Researcher: The target is a putative plasmid maintenance system antidote protein from bacteria: MTSKSRNTTTKSTQRRPKLAPVHPGEILKETLDDFGLSMNRLAQEIRVPANRISAIVAGQRAITGETALRLGRYFGTTPAYWMNMQARYDLETARDEWEFRIESEIRPRSAA

The starting design is an antibody Fv: VH: QITLKESGPTLVKPTQTLTLTCTFSGFRPLNLLQFLSWIRQPPGKALEWLASITLHGKKWYNPSLKSRLTVTKDTSKNQVVLTMTNMDPVDTATYYCARIRKLVFAYWGQGTLVTVSS VL: DIQMTQSPSSLSTSVGDRVTITCRASQDISKYLAWYQQKPGKAPKLLIYDATTLQSGVASRFSGSGSGTDFTFTISSLQPEDVATYFCQQYYSSSRTFGQGTKLEIK

Computed backbone of the complex, before any changes:
């Protein structure tokens, strides 16, 4: 631990930029609404337990490769469409929680 | 706030092809399964749905007009484009872009009047 | 296509009056019916969906009822700002169709 007390939370020092991380479940919920589909109907159509869909929509469960394949097949997207949204969410969430500390602890190789 | 803005020519001659652009904002560009639709309204007459498109490219057309309509998208520019061939004076109408939410047209552009005359 | 027939085609009433507009579908559309208001020179505005559900921000004097083939739109007490044309629209089919509209005027 540095003597500077650099562990103040990022939220206490400045506001998050206006674009909060978007969980892919938010996009899935918008999609269900746009198609007039229930979460239960989607679960039936892609042959997964209904609680998987509800947990994804609630932002409590990640989209895995297997789920991305099923969603891609059903909606006519690539599986990567769903996986890329999950990856961006994971990175942005990690940035919000860790970036300030990581920048203070790790010196870039090219700058060092 | 979601906004939609129609643009294109206001005067077209019979037999020409109409091209209209809908520019949208306030959406997250990540949702490629959003529905955007084109609807028209001849002066003093009923609204008529023309076409819908998801931003990943799935398309639907009014069956009575399908041979004359093409809808395309350019998500990098936040645009959807309608092309309607062989325009006739009966096609004079205000053309609207709208977004479907929960199966209904919840958000509408201001519309653009297209007059077809020689 | 599912045909939507509205009546009346126009009406003229006084502020405070109860207004009733009907819409009939050529086949059973369950509750998949919306009502729109269109003021002169403006785009349509959604008022009611699923036959009876008020859109957020819409005044409570507007209501809808019915299912199947027969639907009714009501303004309980007409206000001056309600001068508009009103349309029903089915979305039972992906090939969405609209009624011909009812032009409402105030005397």
């Amino acid at each position: 631990m540095t003597s500077k007390s650099r562990n103040t939370t990022t939220k206490s020092t400045q506001r998050r930029p206006k674009l909060a991380p978007v969980h892919p479940g938010e996009i899935l919920k918008e999609t269900l609404d746009d198609f007039g589909l229930s979460m239960n109907r989607l679960a039936q159509e892609i042959r997964v337990p209904a609680n998987r869909i509800s947990a994804i929509v609630a932002g409590q469960r990640a989209i895995t490769g297997e789920t991305a394949l099923r969603l891609g097949r059903y909606f006519g997207t690539t599986p990567a469409y769903w996986m890329n949204m999950q990856a961006r969410y994971d990175l942005e969430t990690a940035r919000d929680e860790w970036e300030f500390r990581i920048e203070s602890e790790i010196r870039p190789r090219s700058a060092a | 706030q979601i906004t939609l803005k129609e643009s294109g020519p206001t005067l077209v001659k019979p037999t020409q092809t109409l091209t209209l652009t809908c520019t949208f904002s306030g959406f997250r560009p990540l949702n490629l399964l959003q529905f955007l639709s084109w609807i028209r309204q001849p002066p003093g007459k009923a609204l008529e749905w023309l076409a819908s498109i998801t931003l990943h490219g799935k398309k639907w057309y009014n069956p009575s007009l399908k041979s004359r309509l093409t809808v395309t998208k350019d998500t990098s520019k936040n645009q959807v484009v309608l092309t309607m061939t062989n325009m006739d004076p009966v096609d004079t109408a205000t053309y609207y872009c709208a977004r479907i939410r929960k199966l209904v047209f919840a958000y509408w552009g201001q519309g653009t009047l297209v007059t077809v005359s020689s | 296509d599912i045909q939507m027939t509205q009546s009346p085609s126009s009406l003229s009433t006084s502020v405070g009056d109860r207004v009733t507009i009907t819409c009939r579908a050529s086949q059973d559309i369950s509750k998949y019916l919306a009502w729109y208001q269109q003021k002169p020179g403006k785009a349509p505005k959604l008022l009611i969906y699923d036959a009876t559900t008020l859109q957020s921000g819409v005044a409570s004097r507007f209501s809808g009822s019915g299912s199947g083939t027969d639907f009714t739109f009501t303004i309980s007490s007409l206000q001056p700002e309600d001068v508009a044309t009103y349309f029903c629209q089915q979305y039972y089919s992906s090939s969405r169709t609209f009624g011909q509209g009812t032009k409402l005027e105030i005397k």

How does it sit on the target?

Modeller: Every structure and outcome here is computed, with no laboratory measurement behind it. H: and L: mark the binder's heavy and light chains, and numbering runs sequentially along each chain.

The heavy chain meets a largely helical surface. In CDR-H1, H:Leu33 nestles among target Thr31, Phe35, Phe75, Thr77 and Trp82, while H:Asn31 and H:Leu32 hydrogen-bond to target Glu30 and Tyr81, respectively. H:His56 in CDR-H2 reaches the backbone of target Phe75. In CDR-H3, H:Arg99 and H:Arg101 form salt bridges with the target's acidic strip of Glu30, Asp33 and Asp34.

Researcher: What does H:Leu103 to Ala do?

Modeller: It is predicted to boost binding. The leucine only grazes target Asp34, Phe35 and Gly36, whereas alanine's backbone hydrogen-bonds to that of Asp34, perhaps because the loop settles differently. H:Arg28 gains salt bridges to target Glu26 and Glu30, though H:Arg99 loses its bridge to Glu30. This mutant becomes the parent, the running best on which mutations are made.

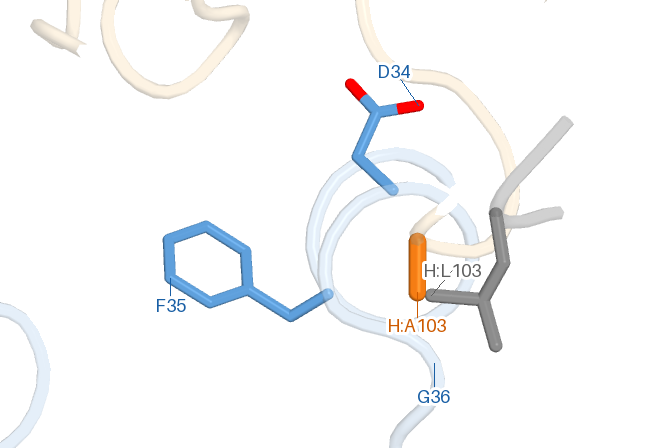
H:Leu103 to Ala, with the old side chain gray, the new one orange, and target Asp34, Phe35 and Gly36 blue. Only one of the repeated predictions is pictured each time, with dashes for its possible hydrogen bonds; the text goes by what most predictions agree on, which may be fewer bonds.

Researcher: And H:Trp60 to Tyr, in CDR-H2?

Modeller: That is far inferior by the score. Tryptophan rests against target Phe35, and with tyrosine the binder cannot be placed reliably. The broad indole may cover that ring in a way a smaller side chain cannot.

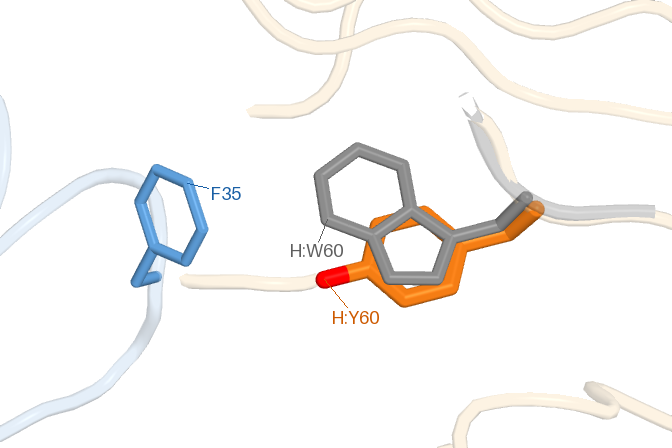
H:Trp60 to Tyr beside target Phe35, overlaid on the parent's pose.

Researcher: How about nearby H:Lys58 to Val?

Modeller: It outperforms the parent in silico. Lysine hardly reaches target Phe75 and Gly76, while valine sits against Gly76, suggesting that this edge suits a nonpolar group. H:Ile100 also comes into contact with target Asp34. The parent now carries H:Val58 and H:Ala103.

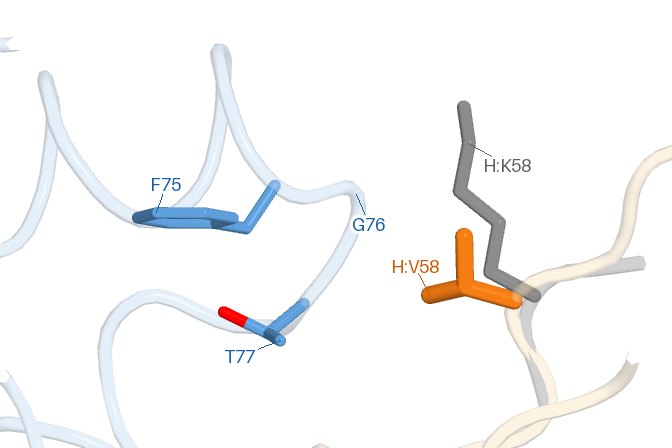
H:Lys58 to Val near target Phe75, Gly76 and Thr77.

Researcher: What happens with H:Leu30 to Phe, in CDR-H1?

Modeller: The mutation is predicted to diminish binding. Leucine lies against target Val22 and Arg88. Phenylalanine keeps Arg88, exchanges Val22 for target Met85, and adds a backbone hydrogen bond to target Tyr81. The ring may fit less comfortably, but the contacts alone do not explain the drop.

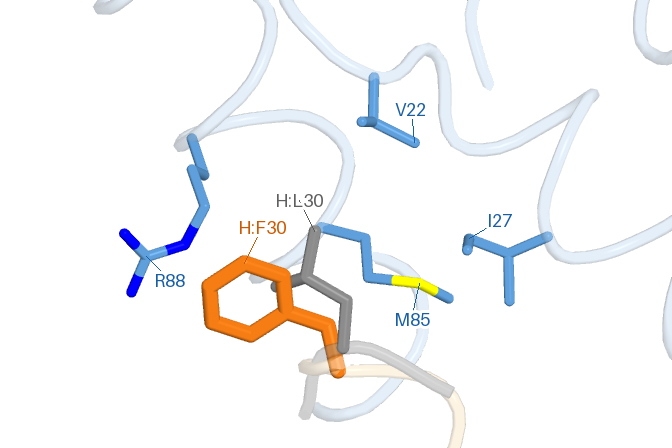
H:Leu30 to Phe among target Val22, Ile27, Met85 and Arg88.

Researcher: And H:Arg101 to Leu?

Modeller: It underperforms badly in silico. Arginine forms a salt bridge with target Asp34, and the mutant has no dependable pose. Leucine offers the carboxylate neither a positive charge nor a side-chain hydrogen bond, which probably accounts for the loss.

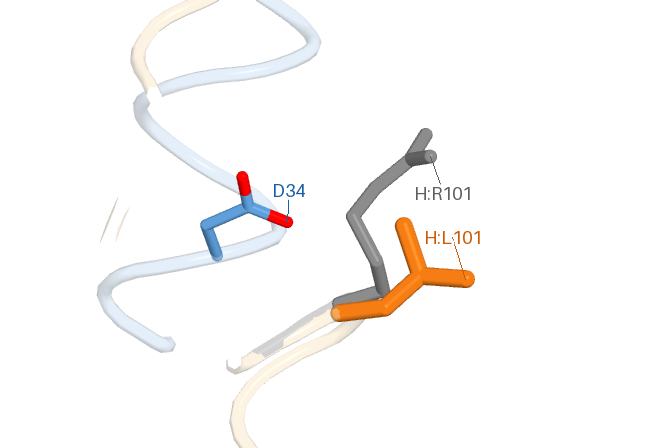
H:Arg101 to Leu beside target Asp34, overlaid on the parent's pose.

Researcher: How does H:Thr54 to Tyr fare?

Modeller: By the score, it is greatly inferior. This CDR-H2 threonine just brushes target Phe35, and tyrosine leaves the docking uncertain. There may simply be no room for a ring.

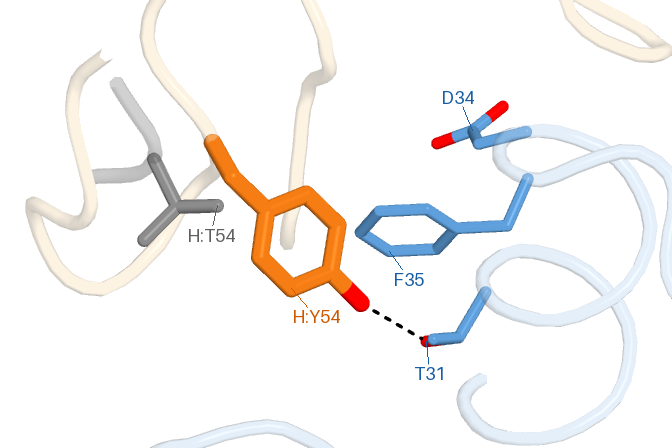
H:Thr54 to Tyr near target Thr31, Asp34 and Phe35.

Researcher: What about H:Leu30 to Asp, H:Leu32 to Ile and H:Leu33 to Asp together?

Modeller: The combination is predicted to diminish binding sharply, and no clear arrangement emerges. In the parent, H:Leu30 meets target Val22 and Arg88, H:Leu32 meets target Tyr81, and H:Leu33 sits in the aromatic pocket of target Phe75, Tyr81 and Trp82. Burying carboxylates near an acidic helix is probably costly, but no mutation can be singled out.

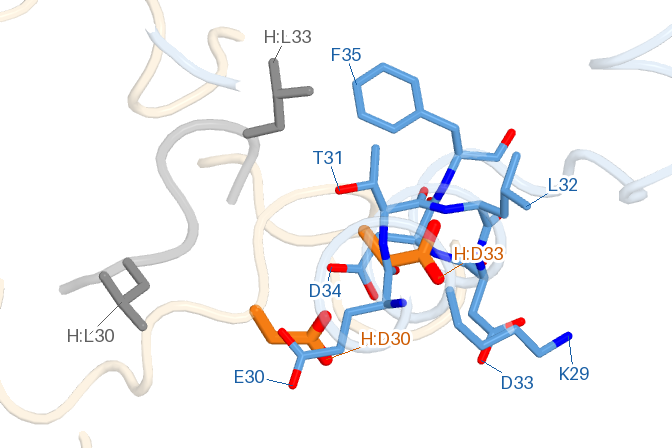
H:Leu33 to Asp and H:Leu30 to Asp, overlaid on the parent's pose, with target Lys29 through Phe35.

Researcher: What does H:Ile100 to His give?

Modeller: A mutant that is much inferior by the score. In CDR-H3, isoleucine's packing against target Asp34 gives way to a hydrogen bond with that residue's backbone. The bond may not repay the cost of taking a polar ring out of water.

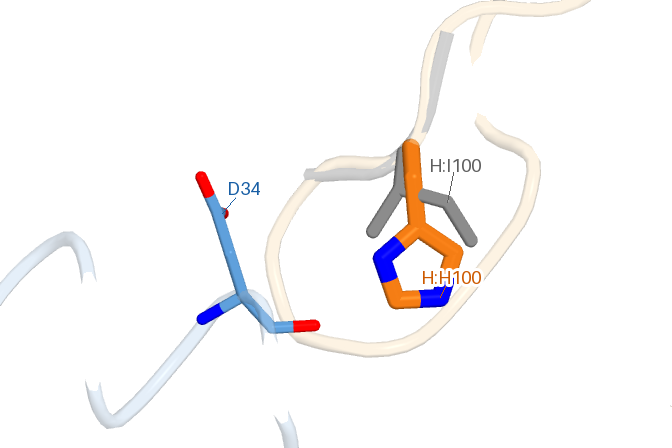
H:Ile100 to His next to target Asp34.

Researcher: And H:Asn31 to Arg?

Modeller: In silico, it underperforms by a wide margin. Asparagine touches target Ile27 and hydrogen-bonds to target Glu30. Arginine could in principle pair with that glutamate, yet the complex has no reliable geometry, suggesting that size and bonding direction matter here.

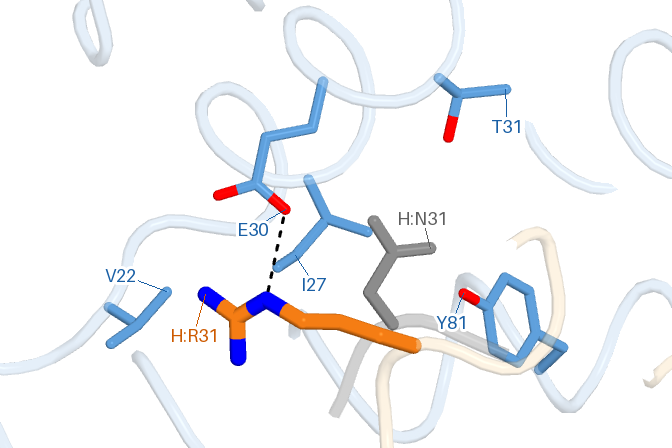
H:Asn31 to Arg among target Val22, Ile27, Glu30, Thr31 and Tyr81.

Researcher: What about H:Trp60 to Val?

Modeller: This is predicted to diminish binding greatly. Valine loses target Phe35 and finds no lasting partner. CDR-H3 contacts shift too, with H:Arg99 gaining a salt bridge to target Asp34 as H:Ile100 loses its packing there. As with tyrosine, the likely problem is the missing reach of the indole.

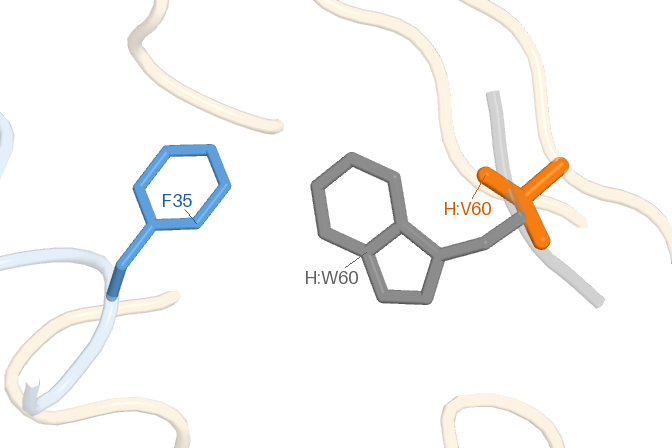
H:Trp60 to Val with target Phe35.

Researcher: How does H:Asn31 to Glu compare with the parent?

Modeller: It is far inferior by the score, and its placement is unresolved. A hydrogen-bond donor to target Glu30 becomes a carboxylate that would probably repel it. Taken with arginine, this points to a preference for a short, neutral amide.

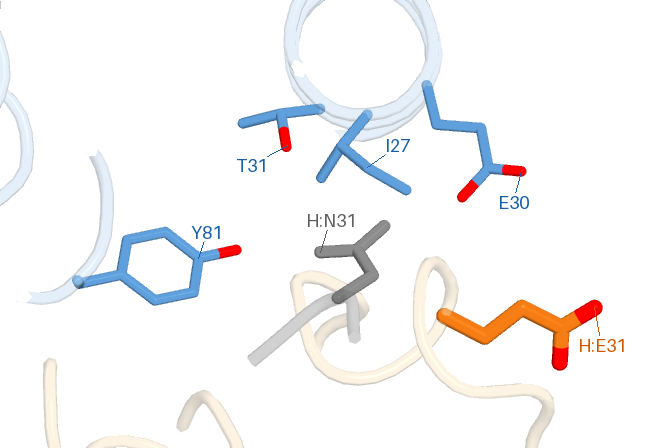
H:Asn31 to Glu, overlaid on the parent's pose, near target Ile27, Glu30, Thr31 and Tyr81.

Researcher: And H:Leu33 to Phe?

Modeller: That mutant underperforms heavily in silico. Phenylalanine keeps leucine's pocket neighbours and adds target Phe35, but H:His56, H:Val58 and H:Trp60 lose their packing against target Tyr81, Gly76 and Phe35, respectively. The bulkier ring may wedge CDR-H2 away from the surface.

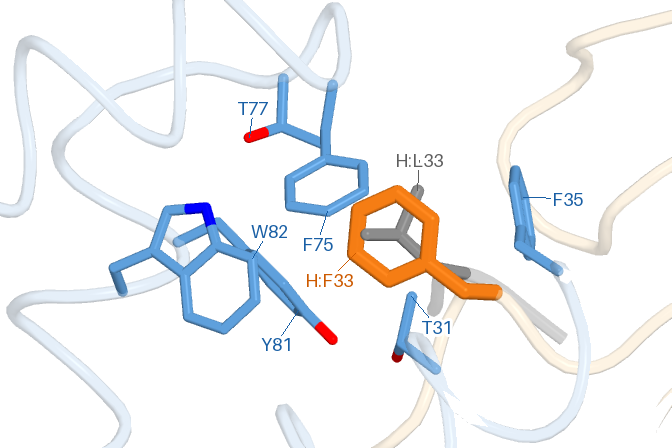
H:Leu33 to Phe among target Thr31, Phe35, Phe75, Thr77, Tyr81 and Trp82.

Researcher: What comes of combining H:Leu30 to Asp, H:Leu33 to Gly and H:His56 to Phe?

Modeller: Together they are predicted to diminish binding severely, leaving no trustworthy pose. Aspartate puts charge where leucine meets target Val22, and glycine would empty the aromatic pocket. Phenylalanine cannot make the hydrogen bond that the parent's histidine forms with the backbone of target Thr78. Any of these could contribute.

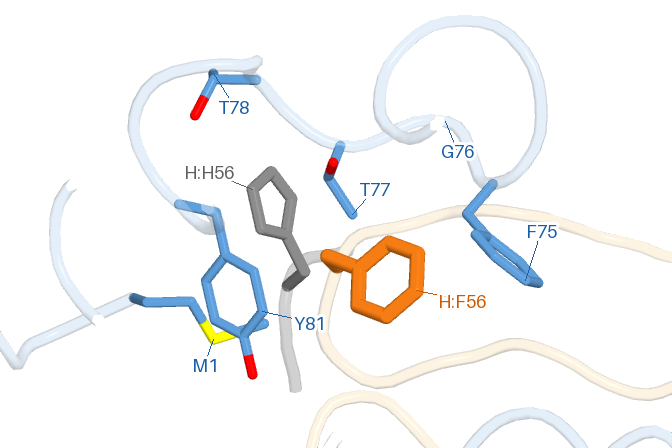
H:His56 to Phe with target Phe75, Gly76, Thr77, Thr78 and Tyr81.

Researcher: What about H:Leu32 to Pro?

Modeller: The score rates it far inferior. Proline still touches target Tyr81, but the backbone hydrogen bond to it disappears, as does its contact with H:Leu33. Proline has no amide hydrogen and constrains the backbone, either of which could disturb this part of CDR-H1.

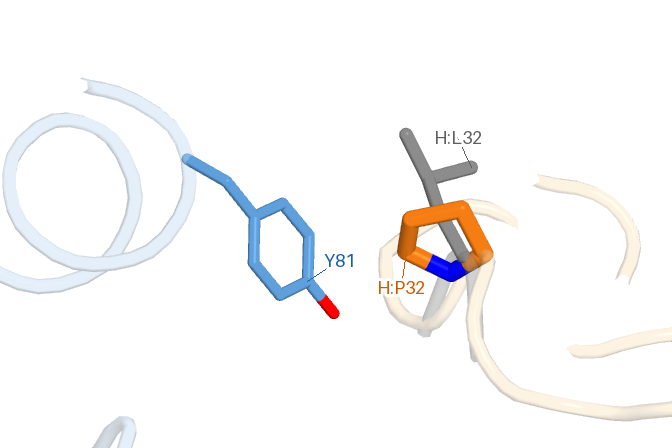
H:Leu32 to Pro beside target Tyr81.

Researcher: And H:Phe35 to Ile, H:Val58 to Met and H:Ala103 to Gln together?

Modeller: This mutant is superior by the score and becomes the parent. H:Ile35 keeps the contact with target Phe35 but gives up target Asp34. H:Met58 lies against target Phe75 instead of Gly76. H:Gln103 rests on target Phe35 and Gly36, replacing alanine's backbone hydrogen bond, which in the outgoing parent goes to target Asp33.

Elsewhere, H:His56 gains hydrogen bonds to the target backbone at Phe75 and Gly76, while H:Ile100 loses target Asp34. A closer fit around the target's phenylalanines may explain the gain, though the credit cannot be divided from this mutant alone.

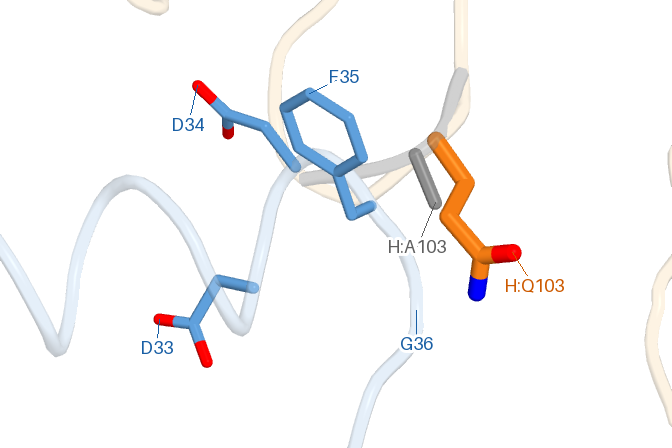
H:Ala103 to Gln near target Asp33, Asp34, Phe35 and Gly36.

Researcher: What does H:Gln103 to Gly do?

Modeller: It greatly underperforms the new parent in silico. Glycine makes a backbone hydrogen bond with target Asp34 but loses the packing on target Phe35 and Gly36, and H:Arg101 stops packing against Asp34. Glutamine's side chain appears to matter in this setting, and glycine may also loosen the loop.

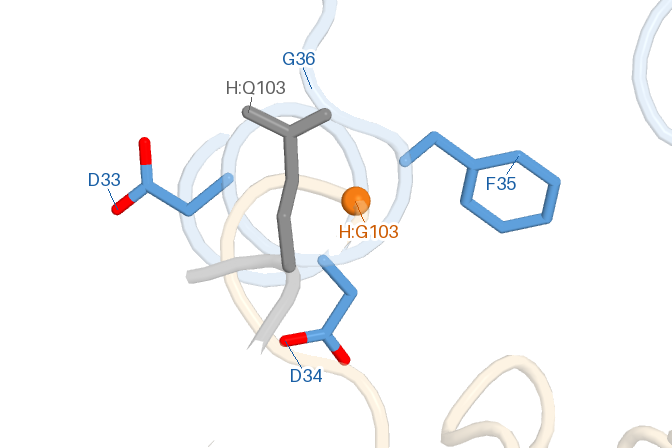
H:Gln103 to Gly near target Asp33, Asp34, Phe35 and Gly36.

Researcher: Which design is best overall?

Modeller: The one that differs from the start by H:Phe35 to Ile, H:Lys58 to Met and H:Leu103 to Gln. It is far superior to the start by the score, and its interface is predicted with confidence: VH: QITLKESGPTLVKPTQTLTLTCTFSGFRPLNLLQILSWIRQPPGKALEWLASITLHGMKWYNPSLKSRLTVTKDTSKNQVVLTMTNMDPVDTATYYCARIRKQVFAYWGQGTLVTVSS VL: DIQMTQSPSSLSTSVGDRVTITCRASQDISKYLAWYQQKPGKAPKLLIYDATTLQSGVASRFSGSGSGTDFTFTISSLQPEDVATYFCQQYYSSSRTFGQGTKLEIK

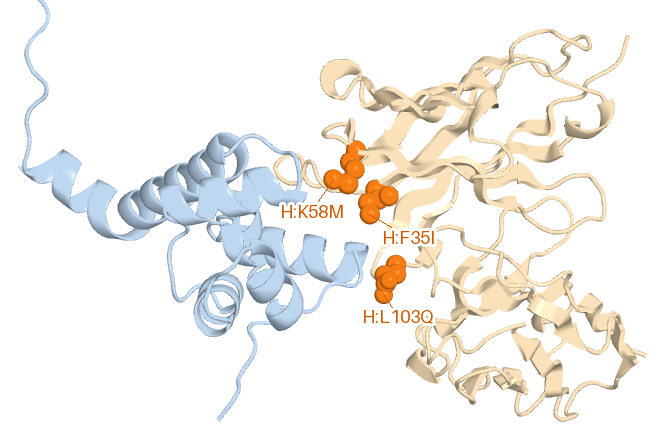
The whole final complex, with the target pale blue, the binder pale orange and the side chains that differ from the start as orange spheres.

Researcher: So what does this target want from a binder?

Modeller: The predictions favor closely fitted nonpolar side chains on its aromatic patch: H:Leu33 in the pocket, H:Leu32 with its backbone bond to target Tyr81, and H:Trp60 on target Phe35. At the margins, they favor H:Ile35, H:Met58 and H:Gln103 as a set, and leucine over phenylalanine at H:30. Along the acidic helix, they favor neutral H:Asn31 at target Glu30 and positive H:Arg101 at target Asp34, with H:Arg28 supplying further salt bridges.

They argue against aromatic bulk at H:33 or H:54, a smaller residue at H:60, long charged side chains at H:31, and probably acids in place of the CDR-H1 leucines. Proline at H:32, histidine at H:100 and glycine at H:103 are also disfavored. A new contact is no guarantee of stronger predicted binding, so weigh it against what the neighbouring loops lose.